Mutating a minibinder against the flagellar secretion chaperone FliS

The target is the bacterial flagellar secretion chaperone FliS.

Target sequence: MQNPQEVYMKKWLETASPVEIVIALYEKMESLLKDIVEMYEKEGENRDTKKEVELANRVSEILYYLKGTLDMKRGGEVAKNLNQFYGICISQLSKAMAEKNLELYKDLLKAIGEMKDAWQEVRKKTG

Starting minibinder sequence: MDELSELISRLFDAADEGDEDEIEDIEQEAEEKFNEAESSGNELKALIYKFLLALIDIFRSSR

Co-folded model of the target and the binder:
């Protein structure tokens, strides 16, 4: 029999989204943000700004999906914290685009990567 | 492995072993990281550690 702590986490994770889907979406966001960062670093002012907007909009769509699939009734404090996290991510992404701000993109990439690694550890320990 | 993942790994191991002192140490470390992020205005980092604190609270409240 699984210990109660693991049962609570599995139920919470399963009702929000399967952790495998969450990890895949984080991996996609990380890849898109890396592409944007590379674009700034290698091309600067000569970068394809239409492509940048396309990549950023895809990140935004993933963030809205993740936020919208949270189980706020059963997820408790974890779901509340994730909801705030995704909201701030969306706001910072919009600001990075509007200000053409590489450092805001890099900060977002770092945060997304850290959370991706956290989800991978959760899967490893609960799988 | 970054700091967050390491703390999560330690949390699961401590919970599996019933090591309540280690869970409290992990909580203290997470609180320090949260306070550091809050003080520096790093909202995303603060929310990352608040997520960890919420996980720890689940483990402690289900005993």
């Amino acid at each position: 029999m699984q210990n109660p702590q693991e049962v609570y986490m599995k139920k919470w994770l399963e009702t929000a989204s399967p952790v495998e889907i969450v990890i895949a979406l984080y991996e996609k966001m990380e890849s898109l943000l890396k592409d944007i960062v590379e674009m700034y670093e290698k091309e600067g002012e000569n970068r394809d700004t239409k492509k940048e907007v396309e990549l950023a909009n895809r990140v935004s769509e993933i963030l809205y999906y993740l936020k919208g699939t949270l189980d706020m009734k059963r997820g408790g404090e974890v779901a509340k914290n994730l909801n705030q996290f995704y909201g701030i991510c969306i706001s910072q992404l919009s600001k990075a685009m509007a200000e053409k701000n590489l450092e805001l993109y890099k900060d977002l990439l770092k945060a997304i990567g850290e959370m991706k690694d956290a989800w991978q550890e959760v899967r490893k320990k609960t799988g | 492995m970054d700091e967050l993942s390491e703390l999560i790994s330690r949390l699961f191991d401590a919970a599996d072993e019933g090591d309540e002192d280690e869970i409290e140490d992990i909580e203290q470390e997470a609180e320090e990281k949260f306070n550091e992020a809050e003080s520096s205005g790093n909202e995303l980092k603060a929310l990352i550690y608040k997520f960890l604190l919420a996980l720890i609270d689940i483990f402690r409240s289900s005993r």

All structures and binding effects here are computed rather than measured, so they may be mistaken.

The first mutant, D2E, leaves computed binding about the same. The binder's Asp2 sits in a loop, touching the target's Glu114 and lying near the like charge of its Asp117. The longer glutamate makes no lasting contact with FliS, which suggests that the original contact is worth little. The parent sequence, meaning the best design so far, stays as it is.

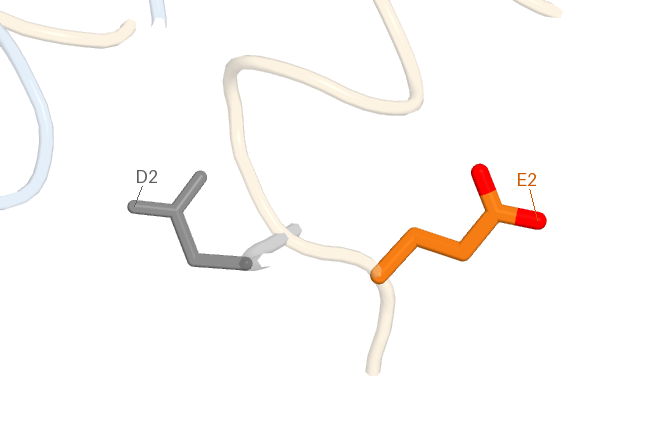
D2E, with the old side chain gray and the new one orange; target residues, blue in close-ups, are too distant to be drawn here. In every panel, a dashed line is a polar contact in that particular model; a bond that most other predictions lack is treated as absent in the text.

S9K, in helix 1 of the binder, is predicted to impair binding. Ser9 hydrogen-bonds to the target's Glu121 and Lys125, whereas the lysine mutant cannot be placed on FliS with confidence. Lysine may be too long for this spot and may repel Lys125. Serine is kept.

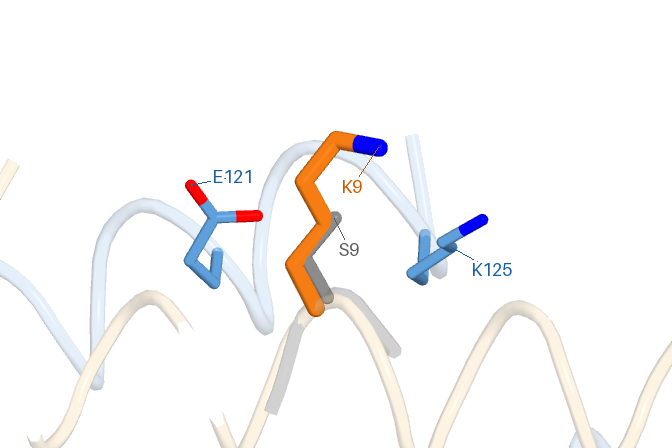
S9K beside the target's Glu121 and Lys125.

With F12L, predicted affinity is lower. Phe12, on helix 1, rests against the target's Met9, Val122, Lys125 and Thr126. The mutant yields no reliable bound structure, so one can only infer that leucine covers this patch less well than a broad ring does. The mutation is dropped.

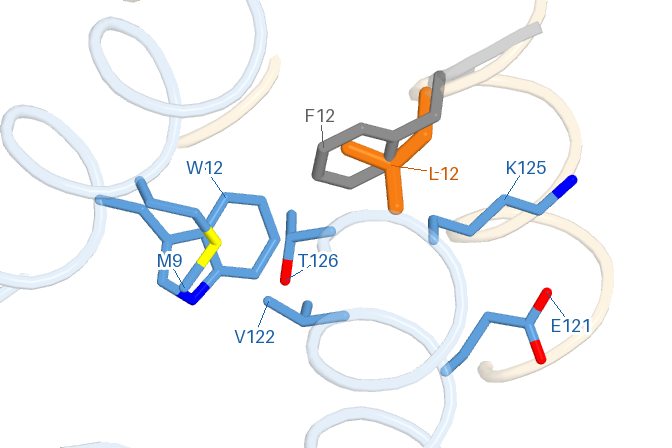
F12L among target residues including Met9, Val122, Lys125 and Thr126.

The calculation favors I58Q, in helix 3 of the binder. Ile58 leans on the target's Tyr8, while glutamine only grazes the target's Lys11, Trp12 and Val78. A polar amide may suit a partly exposed position better, though these light contacts do not explain the gain. I58Q becomes part of the parent sequence.

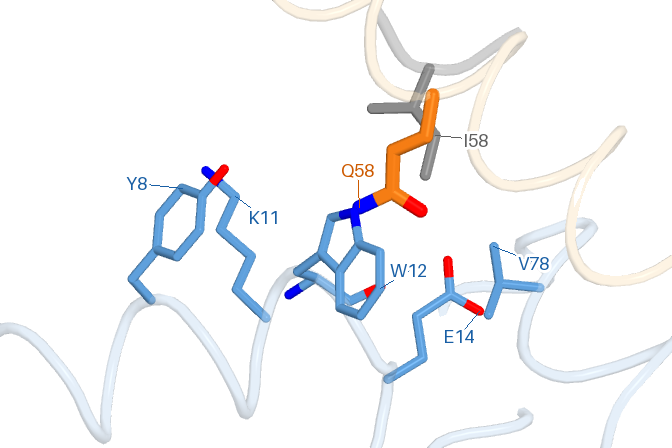
I58Q with the target's Tyr8, Lys11, Trp12, Glu14 and Val78.

Computed binding goes down with A54K. Ala54, on helix 3, sits against the target's Glu77 and Val78. Lysine touches the same pair but forms no salt bridge with Glu77, so it probably adds bulk and charge without a return. Alanine stays.

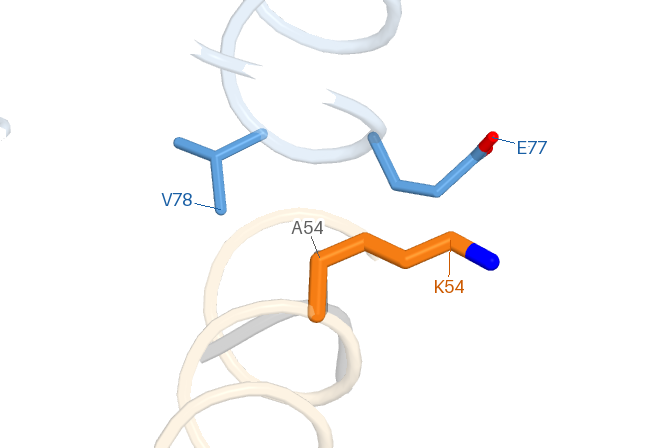
A54K next to the target's Glu77 and Val78.

L55Y is strongly disfavored by the calculation. In the current parent sequence, Leu55 of helix 3 contacts the target's Trp12. Tyrosine keeps that contact and reaches the target's Val78, but the binder's Ala54 loses touch with Val78, and its Lys45 loses a salt bridge to the target's Glu114. The larger ring may shift how the helix sits, and it is not carried forward.

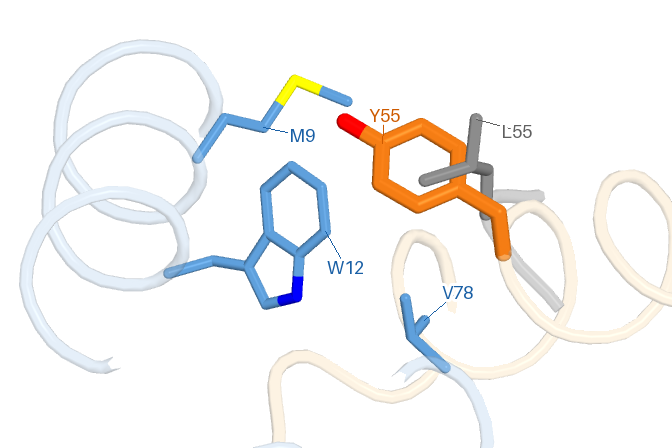
L55Y with the target's Met9, Trp12 and Val78.

For D13L, predicted affinity is much lower. Asp13, on helix 1, forms a salt bridge with the target's Lys125. Leucine cannot pair with that charge and finds no stable partner, and the binder's Ser9 also loses its hydrogen bond to Lys125. Aspartate and serine seem to hold this lysine together, and Asp13 is retained.

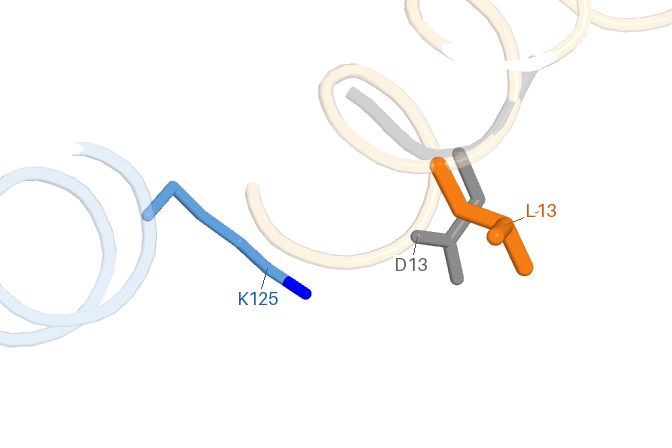
D13L and the target's Lys125.

L47F is predicted to impair binding severely. Leu47, on helix 3, lies against the target's Gln84, Phe85 and Ile88, and phenylalanine meets the same residues. Meanwhile the salt bridge from the binder's Lys45 to the target's Glu114 disappears. Both side chains are hydrophobic, so the likely problem is the size and shape of the rigid ring. Leucine remains.

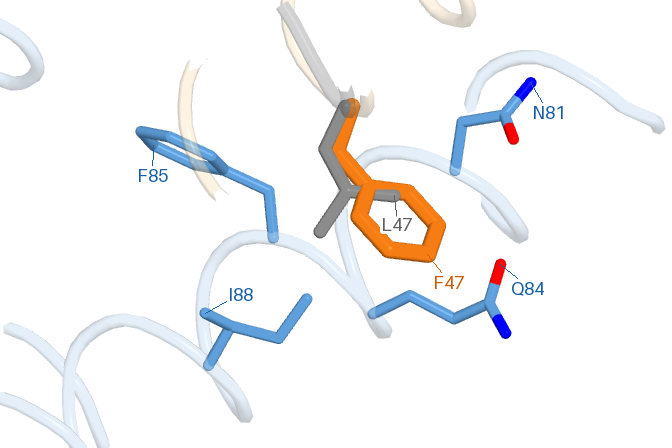
L47F with the target's Asn81, Gln84, Phe85 and Ile88.

The L44Y mutant has lower predicted affinity. Leu44, on helix 3, nestles among the target's Phe85, Ile88, Cys89, Gln92, Leu108 and Ala111. Tyrosine gives up Phe85 and reaches the target's Asp107, perhaps because it is too long to settle into this mostly nonpolar pocket as leucine does. The parent sequence is unchanged.

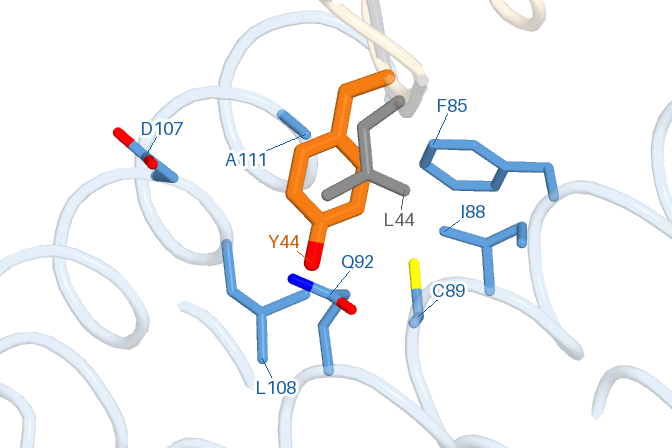
L44Y among target residues including Phe85, Ile88, Asp107 and Leu108.

D2H is disfavored by the calculation. Histidine preserves the loop's contact with the target's Glu114 and replaces charge repulsion with a hydrogen bond to the target's Asp117. However, the binder's Ser5 loses its hydrogen bond to the Asp117 backbone, and its Lys45 no longer pairs with Glu114. These losses may outweigh the local gain, and aspartate stays.

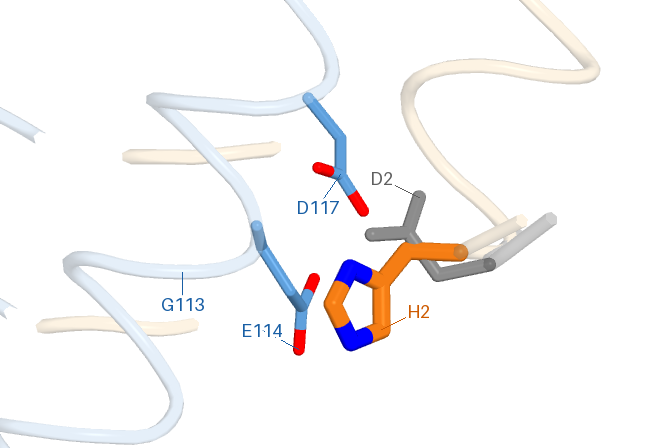
D2H near the target's Gly113, Glu114 and Asp117.

With A54H, computed binding goes down sharply. Where alanine touches the target's Glu77 and Val78, histidine touches its Glu77 and Asn81, and the binder's Gln58 now meets the target's Tyr8. Taken with A54K, this suggests that helix 3 passes too close to FliS here for a large side chain. Ala54 is kept.

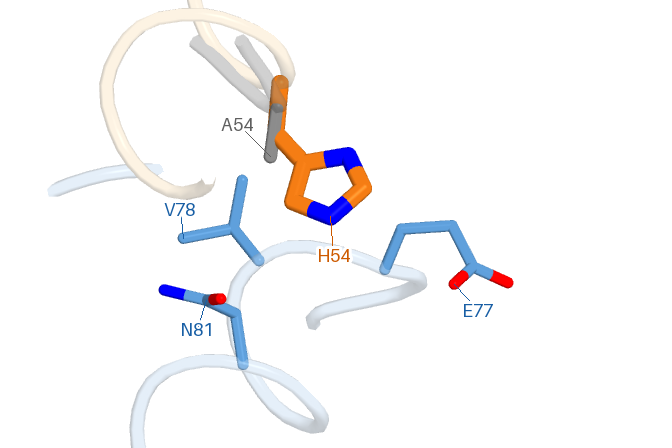
A54H with the target's Glu77, Val78 and Asn81.

K50G is predicted to improve binding. Lys50, on helix 3, presses against the target's Asn81, which glycine only brushes. The binder's Phe51 gains a contact with the target's Trp119, while its Asp2 and Leu47 lose theirs with the target's Glu114 and Ile88, respectively. Glycine usually costs helix stability, but removing the long side chain may let Phe51 settle deeper. K50G joins I58Q in the parent sequence.

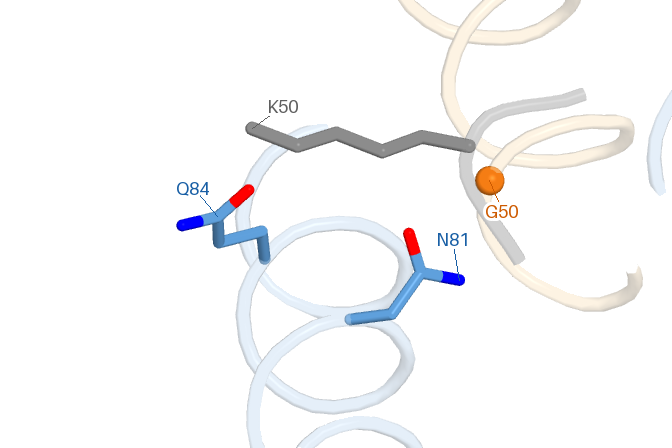
K50G beside the target's Asn81 and Gln84.

Predicted affinity hardly moves with E3K. Neither glutamate nor lysine at this helix 1 position holds a contact with FliS, which probably explains why the charge reversal is tolerated. Some contacts shift elsewhere with no apparent net effect, and the mutation is not adopted.

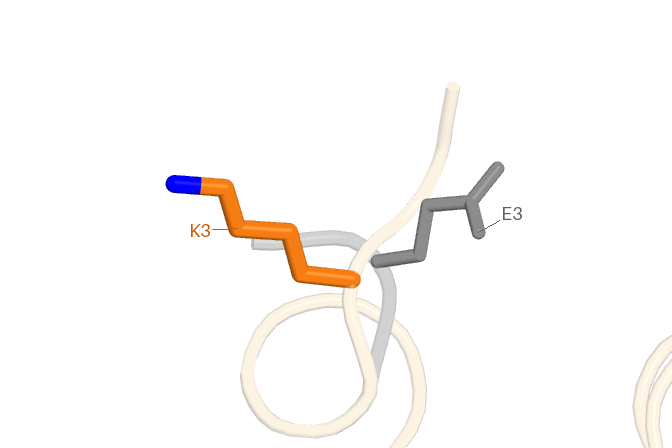
E3K, with no target residue near enough to be drawn.

The calculation strongly disfavors L55W. Leucine's contact with the target's Trp12 gives way to a complex too uncertain to interpret. Since tyrosine also fares badly, a reasonable inference is that this site has no room for a large aromatic ring. Leu55 stays.

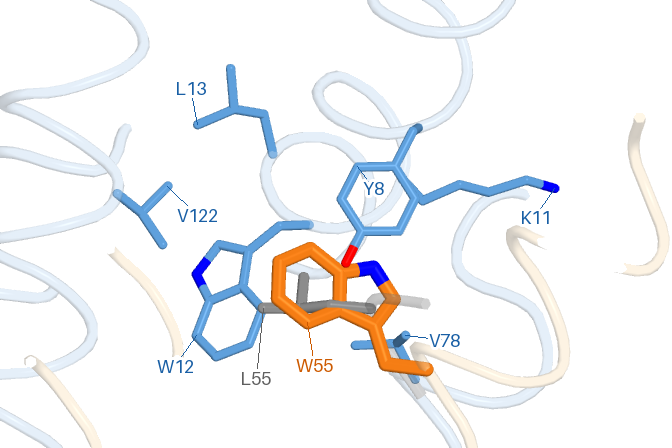
L55W among target residues including Tyr8, Trp12, Val78 and Val122.

D2S makes no appreciable difference to computed binding. Serine removes the negative charge near the target's Asp117 and only skims that residue and the target's Glu114. Relieving the repulsion evidently buys little, perhaps because the loop can move away from it. The parent sequence keeps Asp2.

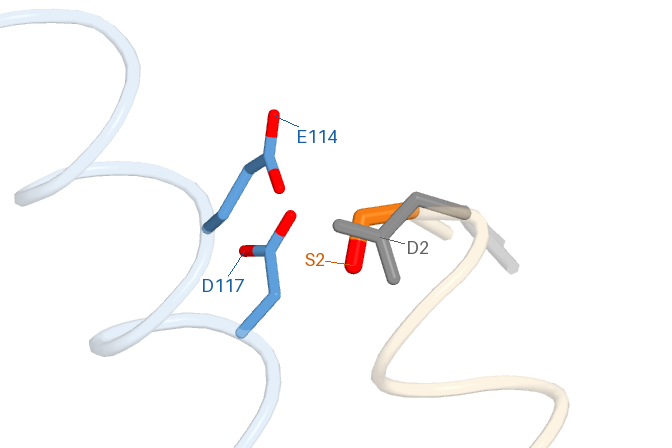
D2S near the target's Glu114 and Asp117.

F12M lowers predicted affinity. At this stage Phe12 covers the target's Val122, Lys125 and Thr126, and methionine trades Thr126 for the target's Met9. The binder's Ile8 and Phe51 also lose contact with the target's Ala118 and Trp119, respectively. As with leucine, hydrophobicity alone seems unable to replace the flat ring, so phenylalanine is retained.

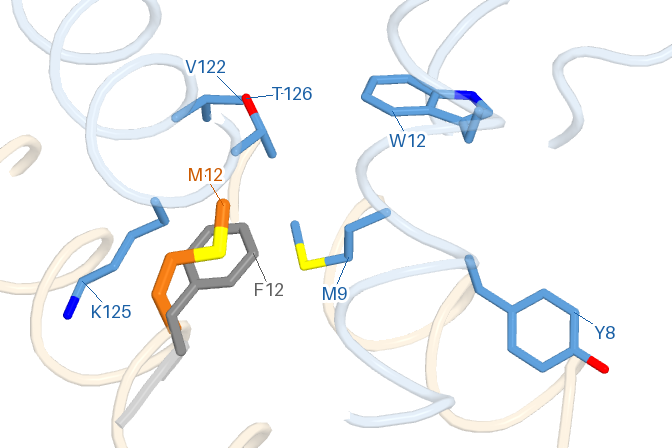
F12M with target residues including Met9, Val122, Lys125 and Thr126.

The calculation neither favors nor disfavors F59H. Phe59, toward the end of helix 3, has no persistent target contact in the parent sequence. Histidine lies against the target's Trp12, but this peripheral contact appears to add little, and the mutation is left out.

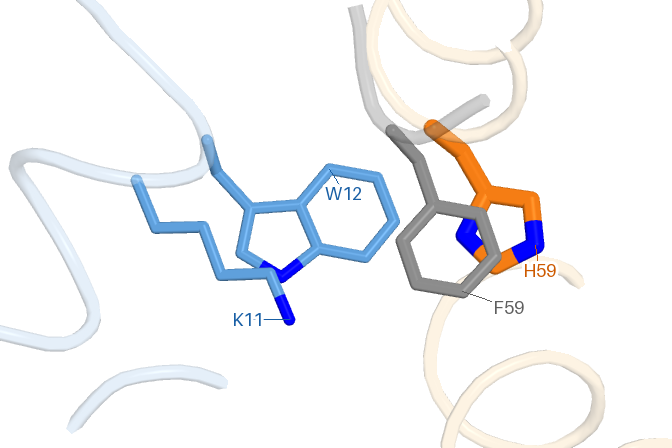
F59H beside the target's Lys11 and Trp12.

Computed binding goes down for L44F. Phenylalanine keeps all of leucine's target partners and adds Gln92 and Asp107, but the binder's Ile48 loses touch with the target's Met115. Like tyrosine, the ring may overfill the pocket, so touching more residues need not mean a better fit. Leu44 remains.

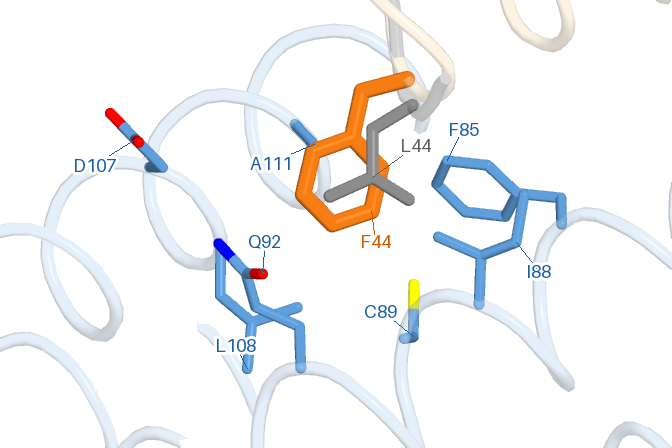
L44F among target residues including Phe85, Gln92, Asp107 and Leu108.

With I48M, predicted affinity is higher. Ile48, on helix 3, contacts the target's Ala111, Glu114 and Met115. Methionine holds these and also reaches the target's Phe85, while the binder's Gln58 settles against the target's Val78. An unbranched, flexible side chain plausibly follows this largely hydrophobic surface better than isoleucine. I48M is carried forward.

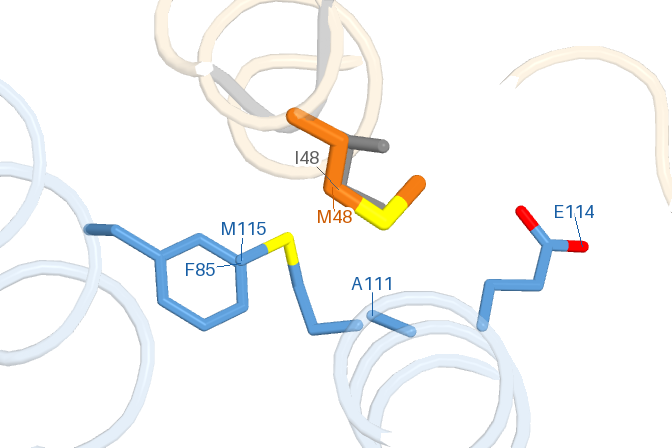
I48M with the target's Phe85, Ala111, Glu114 and Met115.

The best design overall combines I48M, K50G and I58Q. The calculation strongly favors it over the starting minibinder, and its interface is predicted with confidence.

Final sequence: MDELSELISRLFDAADEGDEDEIEDIEQEAEEKFNEAESSGNELKALMYGFLLALIDQFRSSR

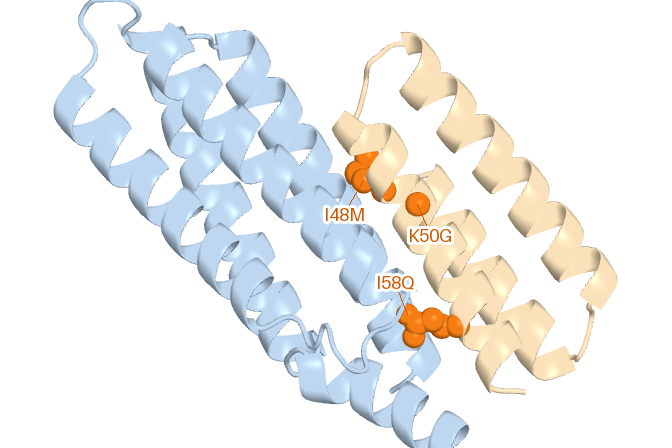
The whole final complex, with FliS pale blue, the binder pale orange, and I48M, K50G and I58Q marked by orange spheres.

The predictions favor a binder that lays well-fitted hydrophobic side chains from helix 3 along the FliS helices. The binder's Leu44 occupies the pocket lined by the target's Phe85, Ile88, Cys89, Leu108 and Ala111. Its Leu47 and Met48 also meet Phe85, and its Phe51, never mutated here, contacts the target's Val78, Leu82, Met115, Trp119 and Val122. Leucine is preferred to the aromatic residues tried at binder positions 44, 47 and 55, and methionine to isoleucine at 48. Small residues are favored where the helix passes the target's Glu77, Val78 and Asn81, namely glycine at 50 and alanine at 54, and polar glutamine is preferred to isoleucine at 58.

On binder helix 1, the predictions favor a phenylalanine ring at 12, with serine at 9 and aspartate at 13 as polar partners for the target's Lys125. Binder positions 2, 3 and 59 offer no computed gain from the mutations tried, and histidine at 2 is disfavored. The main changes to avoid are aromatic rings in place of the helix 3 interface leucines, large side chains at 54, loss of the ring at 12, and disruption of the polar contacts around the target's Lys125.